Q: The target is an HTH cro/C1-type domain-containing protein from Aureimonas.

Target sequence: MIGVAMSAFGKRLRDLRKRAGLGQAEVALRLGVSTAHLYALECDRSPATVATLQGLVAVIPMTPTERAELTDAWSTENRRFRVDIEDAASRRVVARLVVGLGDLTDDDLTAISDVLDRRAA

Starting minibinder: NEEEIFKFNPEEIEDFIKNLGESKYEDIELQVKKYPDKEIAEKIANQVFKTFEESIDEIIQANPEDQELIKELYEKKIKELKKKVEKRIKKQ

The two are predicted to dock like this:
Amino acid sequence: MIGVAMSAFGKRLRDLRKRAGLGQAEVALRLGVSTAHLYALECDRSPATVATLQGLVAVIPMTPTERAELTDAWSTENRRFRVDIEDAASRRVVARLVVGLGDLTDDDLTAISDVLDRRAA
Amino acid sequence: NEEEIFKFNPEEIEDFIKNLGESKYEDIELQVKKYPDKEIAEKIANQVFKTFEESIDEIIQANPEDQELIKELYEKKIKELKKKVEKRIKKQ
């Protein structure tokens, strides 16, 4: 504890798992990782890949608000990441977003976030 | 890649094992309170103890030069953990 700072992501992950009544073994099994690896994610000793983040969202029950907050915390610490996008329509949308990021206003970002939040609900 | 996750210096090893043990107690407490039957609670605790031992093996694999230190820290912590869990289960 003294030599390791807990991130907002790790703490949120642990709290969500505990609130759902899920043990470390249950979550680790569904993710395909060891219990030590899950603990390392919860205490910020191992960064979560996009695949790991997606897996966590799939296996731990959470509200859309909790999902957004966990994802936002993750994004604070992960400025560069790789995603595999199999669906061509999805890939086109993401590519356009990436190219146009510098042109988006705050209102545009809010509108995009609102769409994503509505679909998560 | 797993070896990088758990590659630590001795001071980090001590802190990680200590805090991992506290995490195992928390996990036991979370699960045991769901089951009033003491026999079921003890079985759950033993399953978590096994996961702690498995985690120690992973840390040893990543830090073979510190194997004796890791084992010593584990033995101390697992003894503390077992006493704490025994007391907790007797109270429910």

A: All structures and binding effects here are computed predictions, not experimental measurements.

Q: How does mutating binder Lys7 to Thr, Phe8 to Gln and Lys34 to Gln alter the interaction?

A: The predicted interaction is greatly diminished. In the starting binder, loop residue Phe8 rests against target Arg45, which Lys7 only grazes, and Lys34 in helix 2 hydrogen-bonds to the target's Gly21 backbone. The variant cannot be placed reliably, and no single mutation can be blamed.

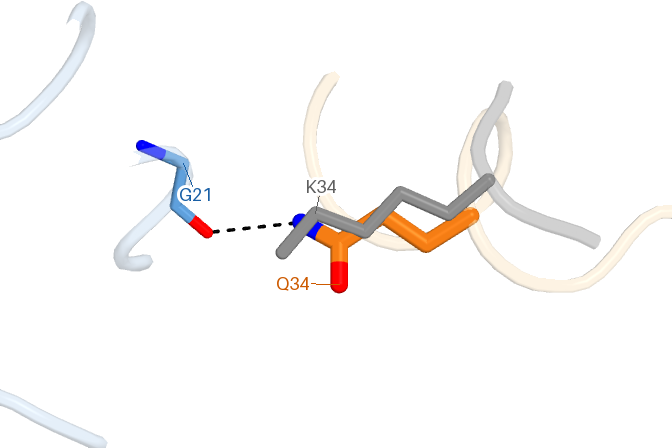
Binder Lys34 to Gln near target Gly21, with the old side chain gray, the new one orange and the target blue. Dashes in these pictures mark polar contacts in a single prediction; some don't hold up in repeat predictions, and the text doesn't count them.

Q: Do Ile5 to Asn and Phe8 to Gln make the association less stable?

A: Yes, it is predicted to be less stable. Binder Ile5, in helix 1, normally lies against target His37. Making both it and Phe8 polar may weaken their packing, though the variant's position is uncertain.

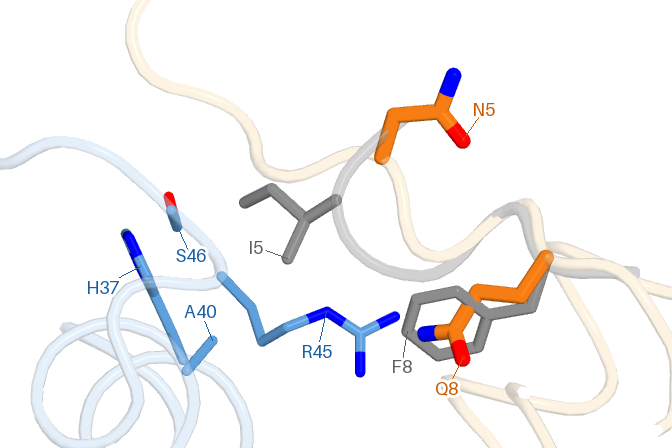
Ile5 to Asn and Phe8 to Gln, with target His37, Ala40, Arg45 and Ser46.

Q: Is the Ile5 to Asp variant worse at binding than the current lead?

A: Yes, it is predicted to be worse, with no dependable binding arrangement. This lone mutation suggests that target His37 suits a hydrophobic neighbour better than a short, charged one.

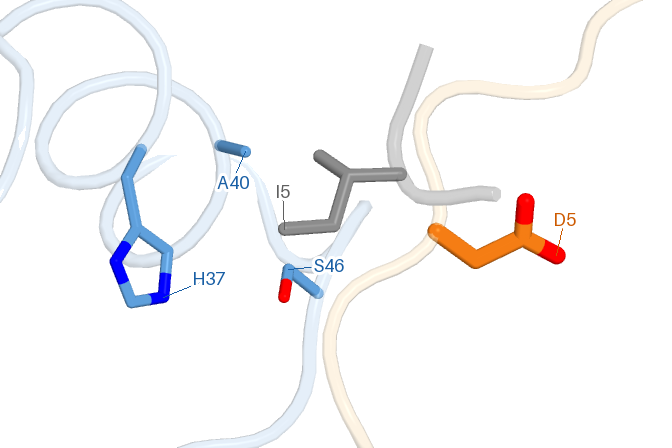
Ile5 to Asp, with target His37, Ala40 and Ser46.

Q: Is binding preserved with Asn19 to Tyr, Leu20 to Ile and Lys34 to Tyr?

A: No, predicted binding is sharply reduced. In binder helix 2, Leu20 sits against target Tyr39, which Asn19 just brushes. Reshaping that patch or losing Lys34's hydrogen bond could be responsible, but the new contacts are unresolved.

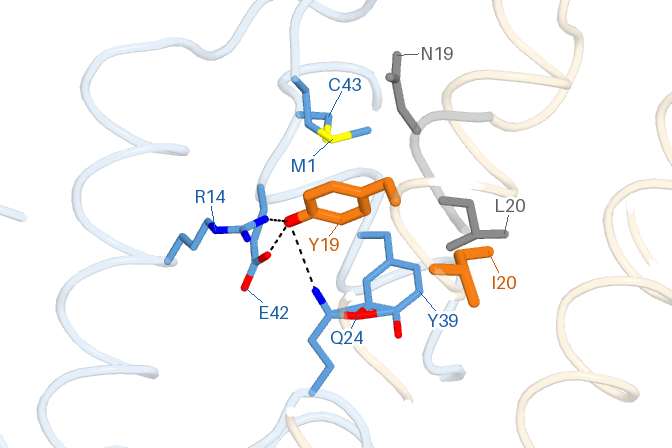
Asn19 to Tyr and Leu20 to Ile, with target residues including Gln24, Tyr39 and Glu42.

Q: Briefly: Glu58 to Val and binding?

A: Essentially no predicted effect. Binder helix 3 loses its hydrogen bond to target Ser34. Binder Glu2 bonds to that serine instead, and the backbones of Ile5 and Lys7 bond to target Arg45, perhaps compensating. The starting design remains the current lead.

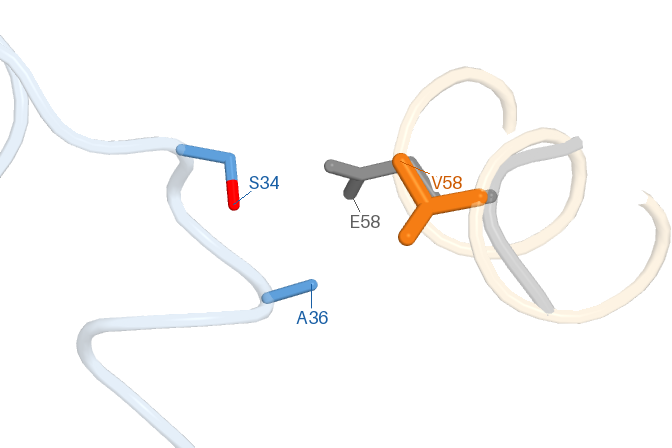
Glu58 to Val, with target Ser34 and Ala36.

Q: How do Glu26 to Val and Thr51 to Val alter the interaction?

A: The modelled interaction is much diminished, leaving no trustworthy placement. Valine cannot keep binder Glu26's salt bridge to target Arg14, and it removes the hydroxyl from Thr51, which meets target Thr35 from helix 3. Either loss could matter.

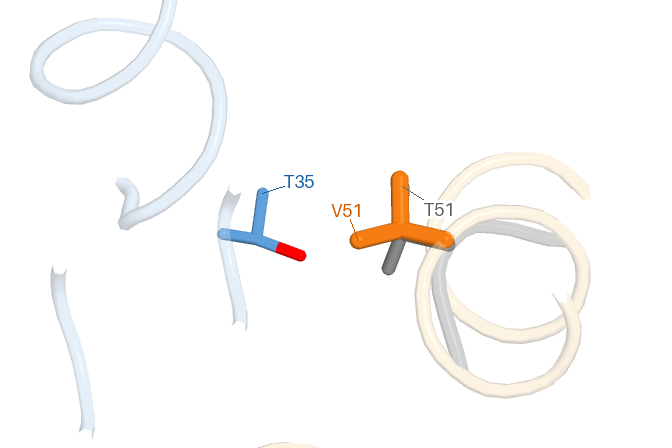
Thr51 to Val near target Thr35, with the variant overlaid on the earlier design's pose.

Q: Do Asp27 to Asn and Lys34 to Asn destabilize the association?

A: Yes, its predicted stability falls steeply. Binder Asp27 nestles against target Gly23 and Gln24, bonding to the latter's backbone. Asparagine removes its charge and shortens the reach of position 34. Both are plausible causes, but no reliable complex emerges to tell them apart.

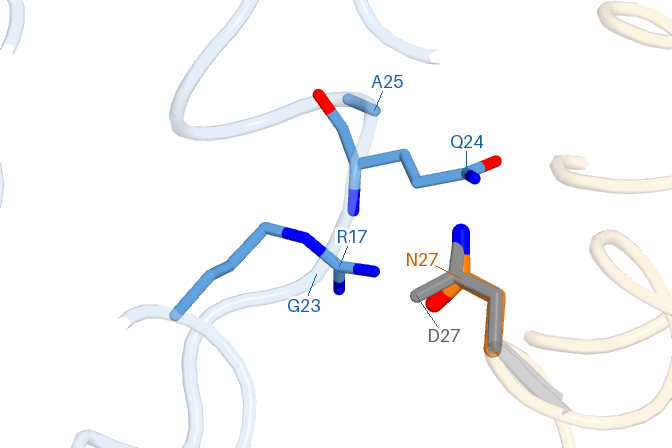
Asp27 to Asn, overlaid on the earlier design's pose, with target Arg17, Gly23, Gln24 and Ala25.

Q: Is the Leu20 to Phe variant worse than the current lead?

A: No, it is predicted to bind far better, and becomes the current lead. Where leucine meets only target Tyr39, phenylalanine also reaches Thr35 and Ala36, so the larger ring probably fills this surface more completely. Binder Lys24 gains a hydrogen bond to target Gln24, and binder Ser55 gains one to the target's Ala36 backbone.

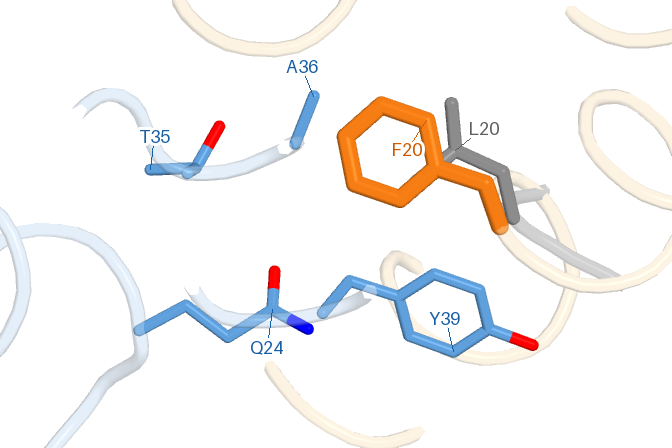
Leu20 to Phe, with target Gln24, Thr35, Ala36 and Tyr39.

Q: Is binding preserved with Phe8 to Leu, Phe20 to Leu and Thr51 to Asn?

A: No, computed binding is reduced. Binder positions 8 and 51 keep similar contacts, but Leu20 gives up target Thr35 and Ala36, and binder Asp15 loses its salt bridge to target Arg45. This fits the ring's value at position 20, although the other mutations may contribute.

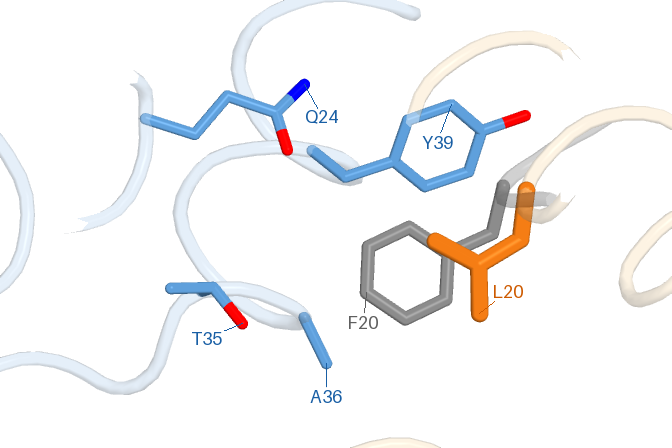
Phe20 to Leu, with target Gln24, Thr35, Ala36 and Tyr39.

Q: Briefly: Asp15 to Pro and binding?

A: Little change is predicted. This helix 2 position loses its salt bridge to target Arg45, but binder Glu12 forms one, and Lys7 and Phe8 also engage that arginine. These neighbours seem to cover the loss. The current lead keeps Asp15.

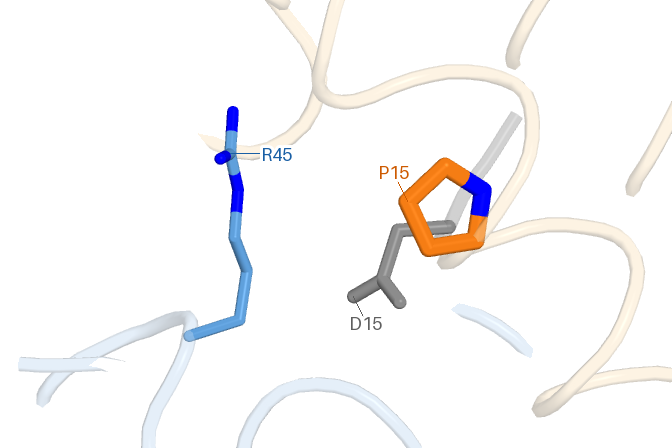
Asp15 to Pro, with target Arg45.

Q: How do Asn19 to Gly and Glu58 to Ile alter the interaction?

A: The predicted interaction is enhanced, and both mutations carry forward. Binder position 19 loses a backbone hydrogen bond to target Tyr39, and position 58 yields its bond with target Ser34 to binder Glu2. Asp15's salt bridge also goes. These contacts do not explain the gain.

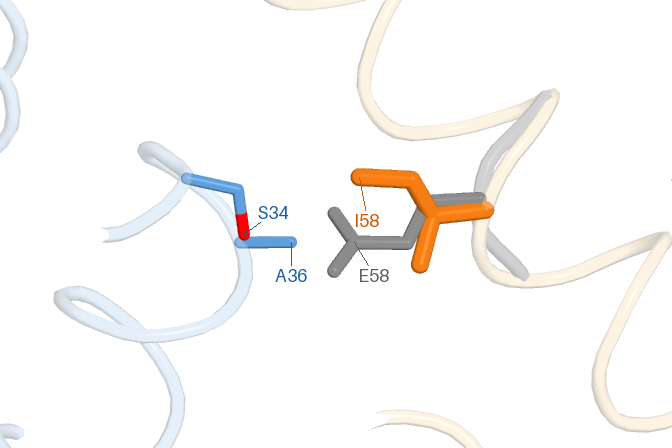
Glu58 to Ile, with target Ser34 and Ala36.

Q: Does Ser23 to Gln make the association less stable?

A: Yes, modelled stability drops. From helix 2, glutamine reaches target Glu42 with a new hydrogen bond, but binder positions 23 and 24 both lose theirs to target Gln24. The smaller serine probably fits this spot better.

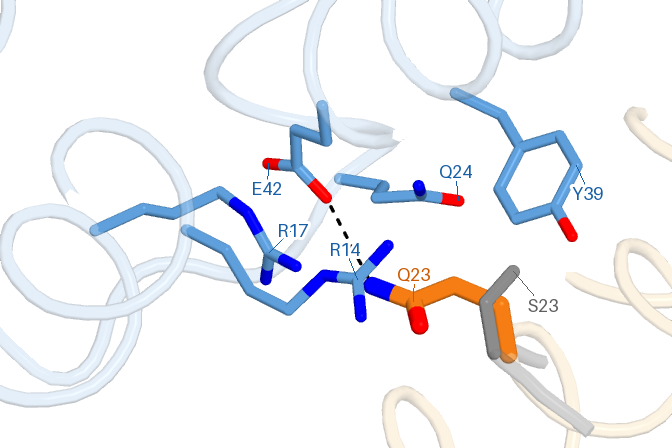
Ser23 to Gln, with target residues including Gln24, Tyr39 and Glu42.

Q: Is a variant with Lys24 to Leu, Gln31 to Tyr and Ile58 to Glu worse at binding?

A: No, it is predicted to be better, and becomes the current lead. Leu24 forfeits hydrogen bonds to target Gln24 and Thr35, Tyr31 keeps helix 2 against target Gly23, and Glu58 regains target Ser34. Binder Ser23 and Asp27 add bonds to target Gln24, while binder Leu30 meets target Leu22. The helix may sit more snugly, but this step cannot credit any one mutation.

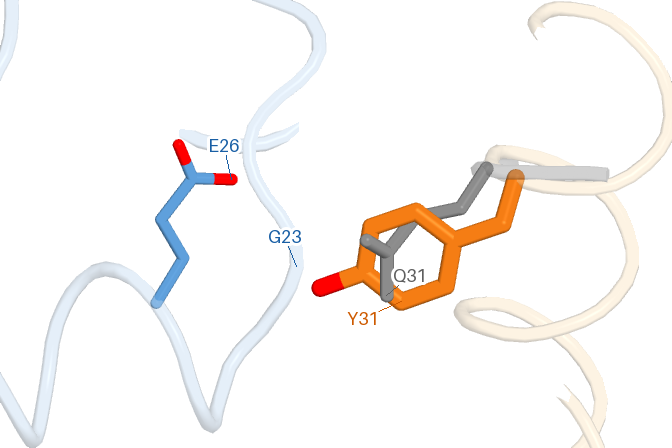
Gln31 to Tyr, with target Gly23 and Glu26.

Q: Is binding preserved with Phe8 to Tyr, Glu12 to Lys and Asp27 to Phe?

A: No, it is predicted to be greatly reduced, with no convincing docked arrangement. Phenylalanine cannot reproduce binder Asp27's salt bridge to target Arg17 or its side-chain hydrogen bonding to target Gln24. Lys12 may also repel target Arg45, which binder Glu12 contacts and Phe8 only skims.

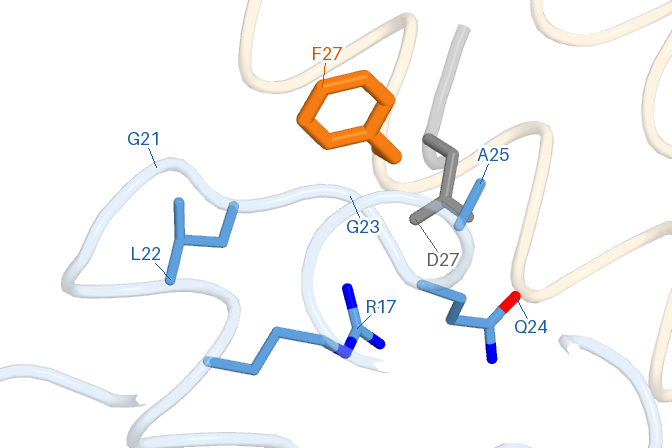
Asp27 to Phe, with target residues including Arg17, Gly23 and Gln24.

Q: Briefly: Asn46 to Glu and binding?

A: No appreciable effect is predicted. Neither side chain at this helix 3 position makes lasting contact with the target, and the current lead stands.

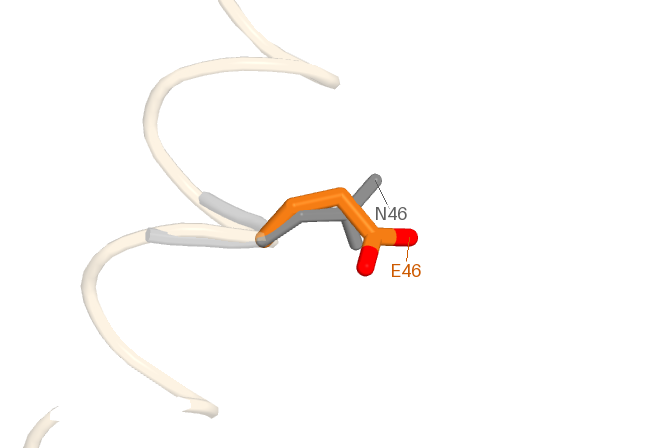
Asn46 to Glu, with no target residue close enough to draw.

Q: How do Phe6 to Leu, Asp15 to Glu and Lys76 to Glu alter the interaction?

A: They leave the predicted interaction about the same and are not kept. In helix 1, Leu6 retains target Ala36 but loses His37, which binder Glu2 picks up. Glu15 forms a salt bridge with target Arg45, while position 76, in helix 4, stays off the interface. Gains and losses may cancel.

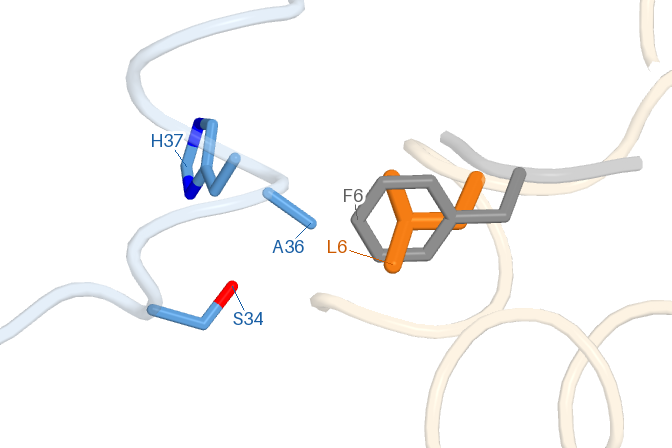
Phe6 to Leu, with target Ser34, Ala36 and His37.

Q: Which design is best overall?

A: The one carrying Asn19 to Gly, Leu20 to Phe, Lys24 to Leu and Gln31 to Tyr, with Glu58 restored. It is predicted to bind far better than the start.

Final sequence: NEEEIFKFNPEEIEDFIKGFGESLYEDIELYVKKYPDKEIAEKIANQVFKTFEESIDEIIQANPEDQELIKELYEKKIKELKKKVEKRIKKQ

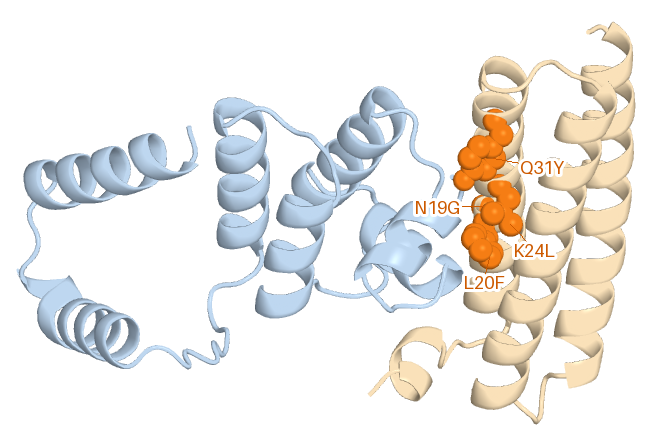
The final complex, with the target pale blue, the binder pale orange and side chains that differ from the start as orange spheres.

Q: What does this target want from a binder?

A: The predictions favor an interface built on binder helix 2. The clearest preference is an aromatic Phe20 spanning target Thr35, Ala36 and Tyr39, alongside binder Phe16. They also favor a small, polar Ser23 at target Gln24 and a hydrophobic Ile5 at target His37. Acidic binder residues Glu26 and Asp27, paired in the final design with target Lys18 and Arg17 respectively, look worth keeping, though that evidence comes from combined mutations. Binder positions 15, 46 and 58 are more forgiving.

In the binder, the predictions argue against polar residues at 5, a longer side chain at 23 and a return to leucine at 20. More tentatively, they discourage removing the charge at 26 or 27, replacing Lys34, or putting a positive charge at 12, beside target Arg45.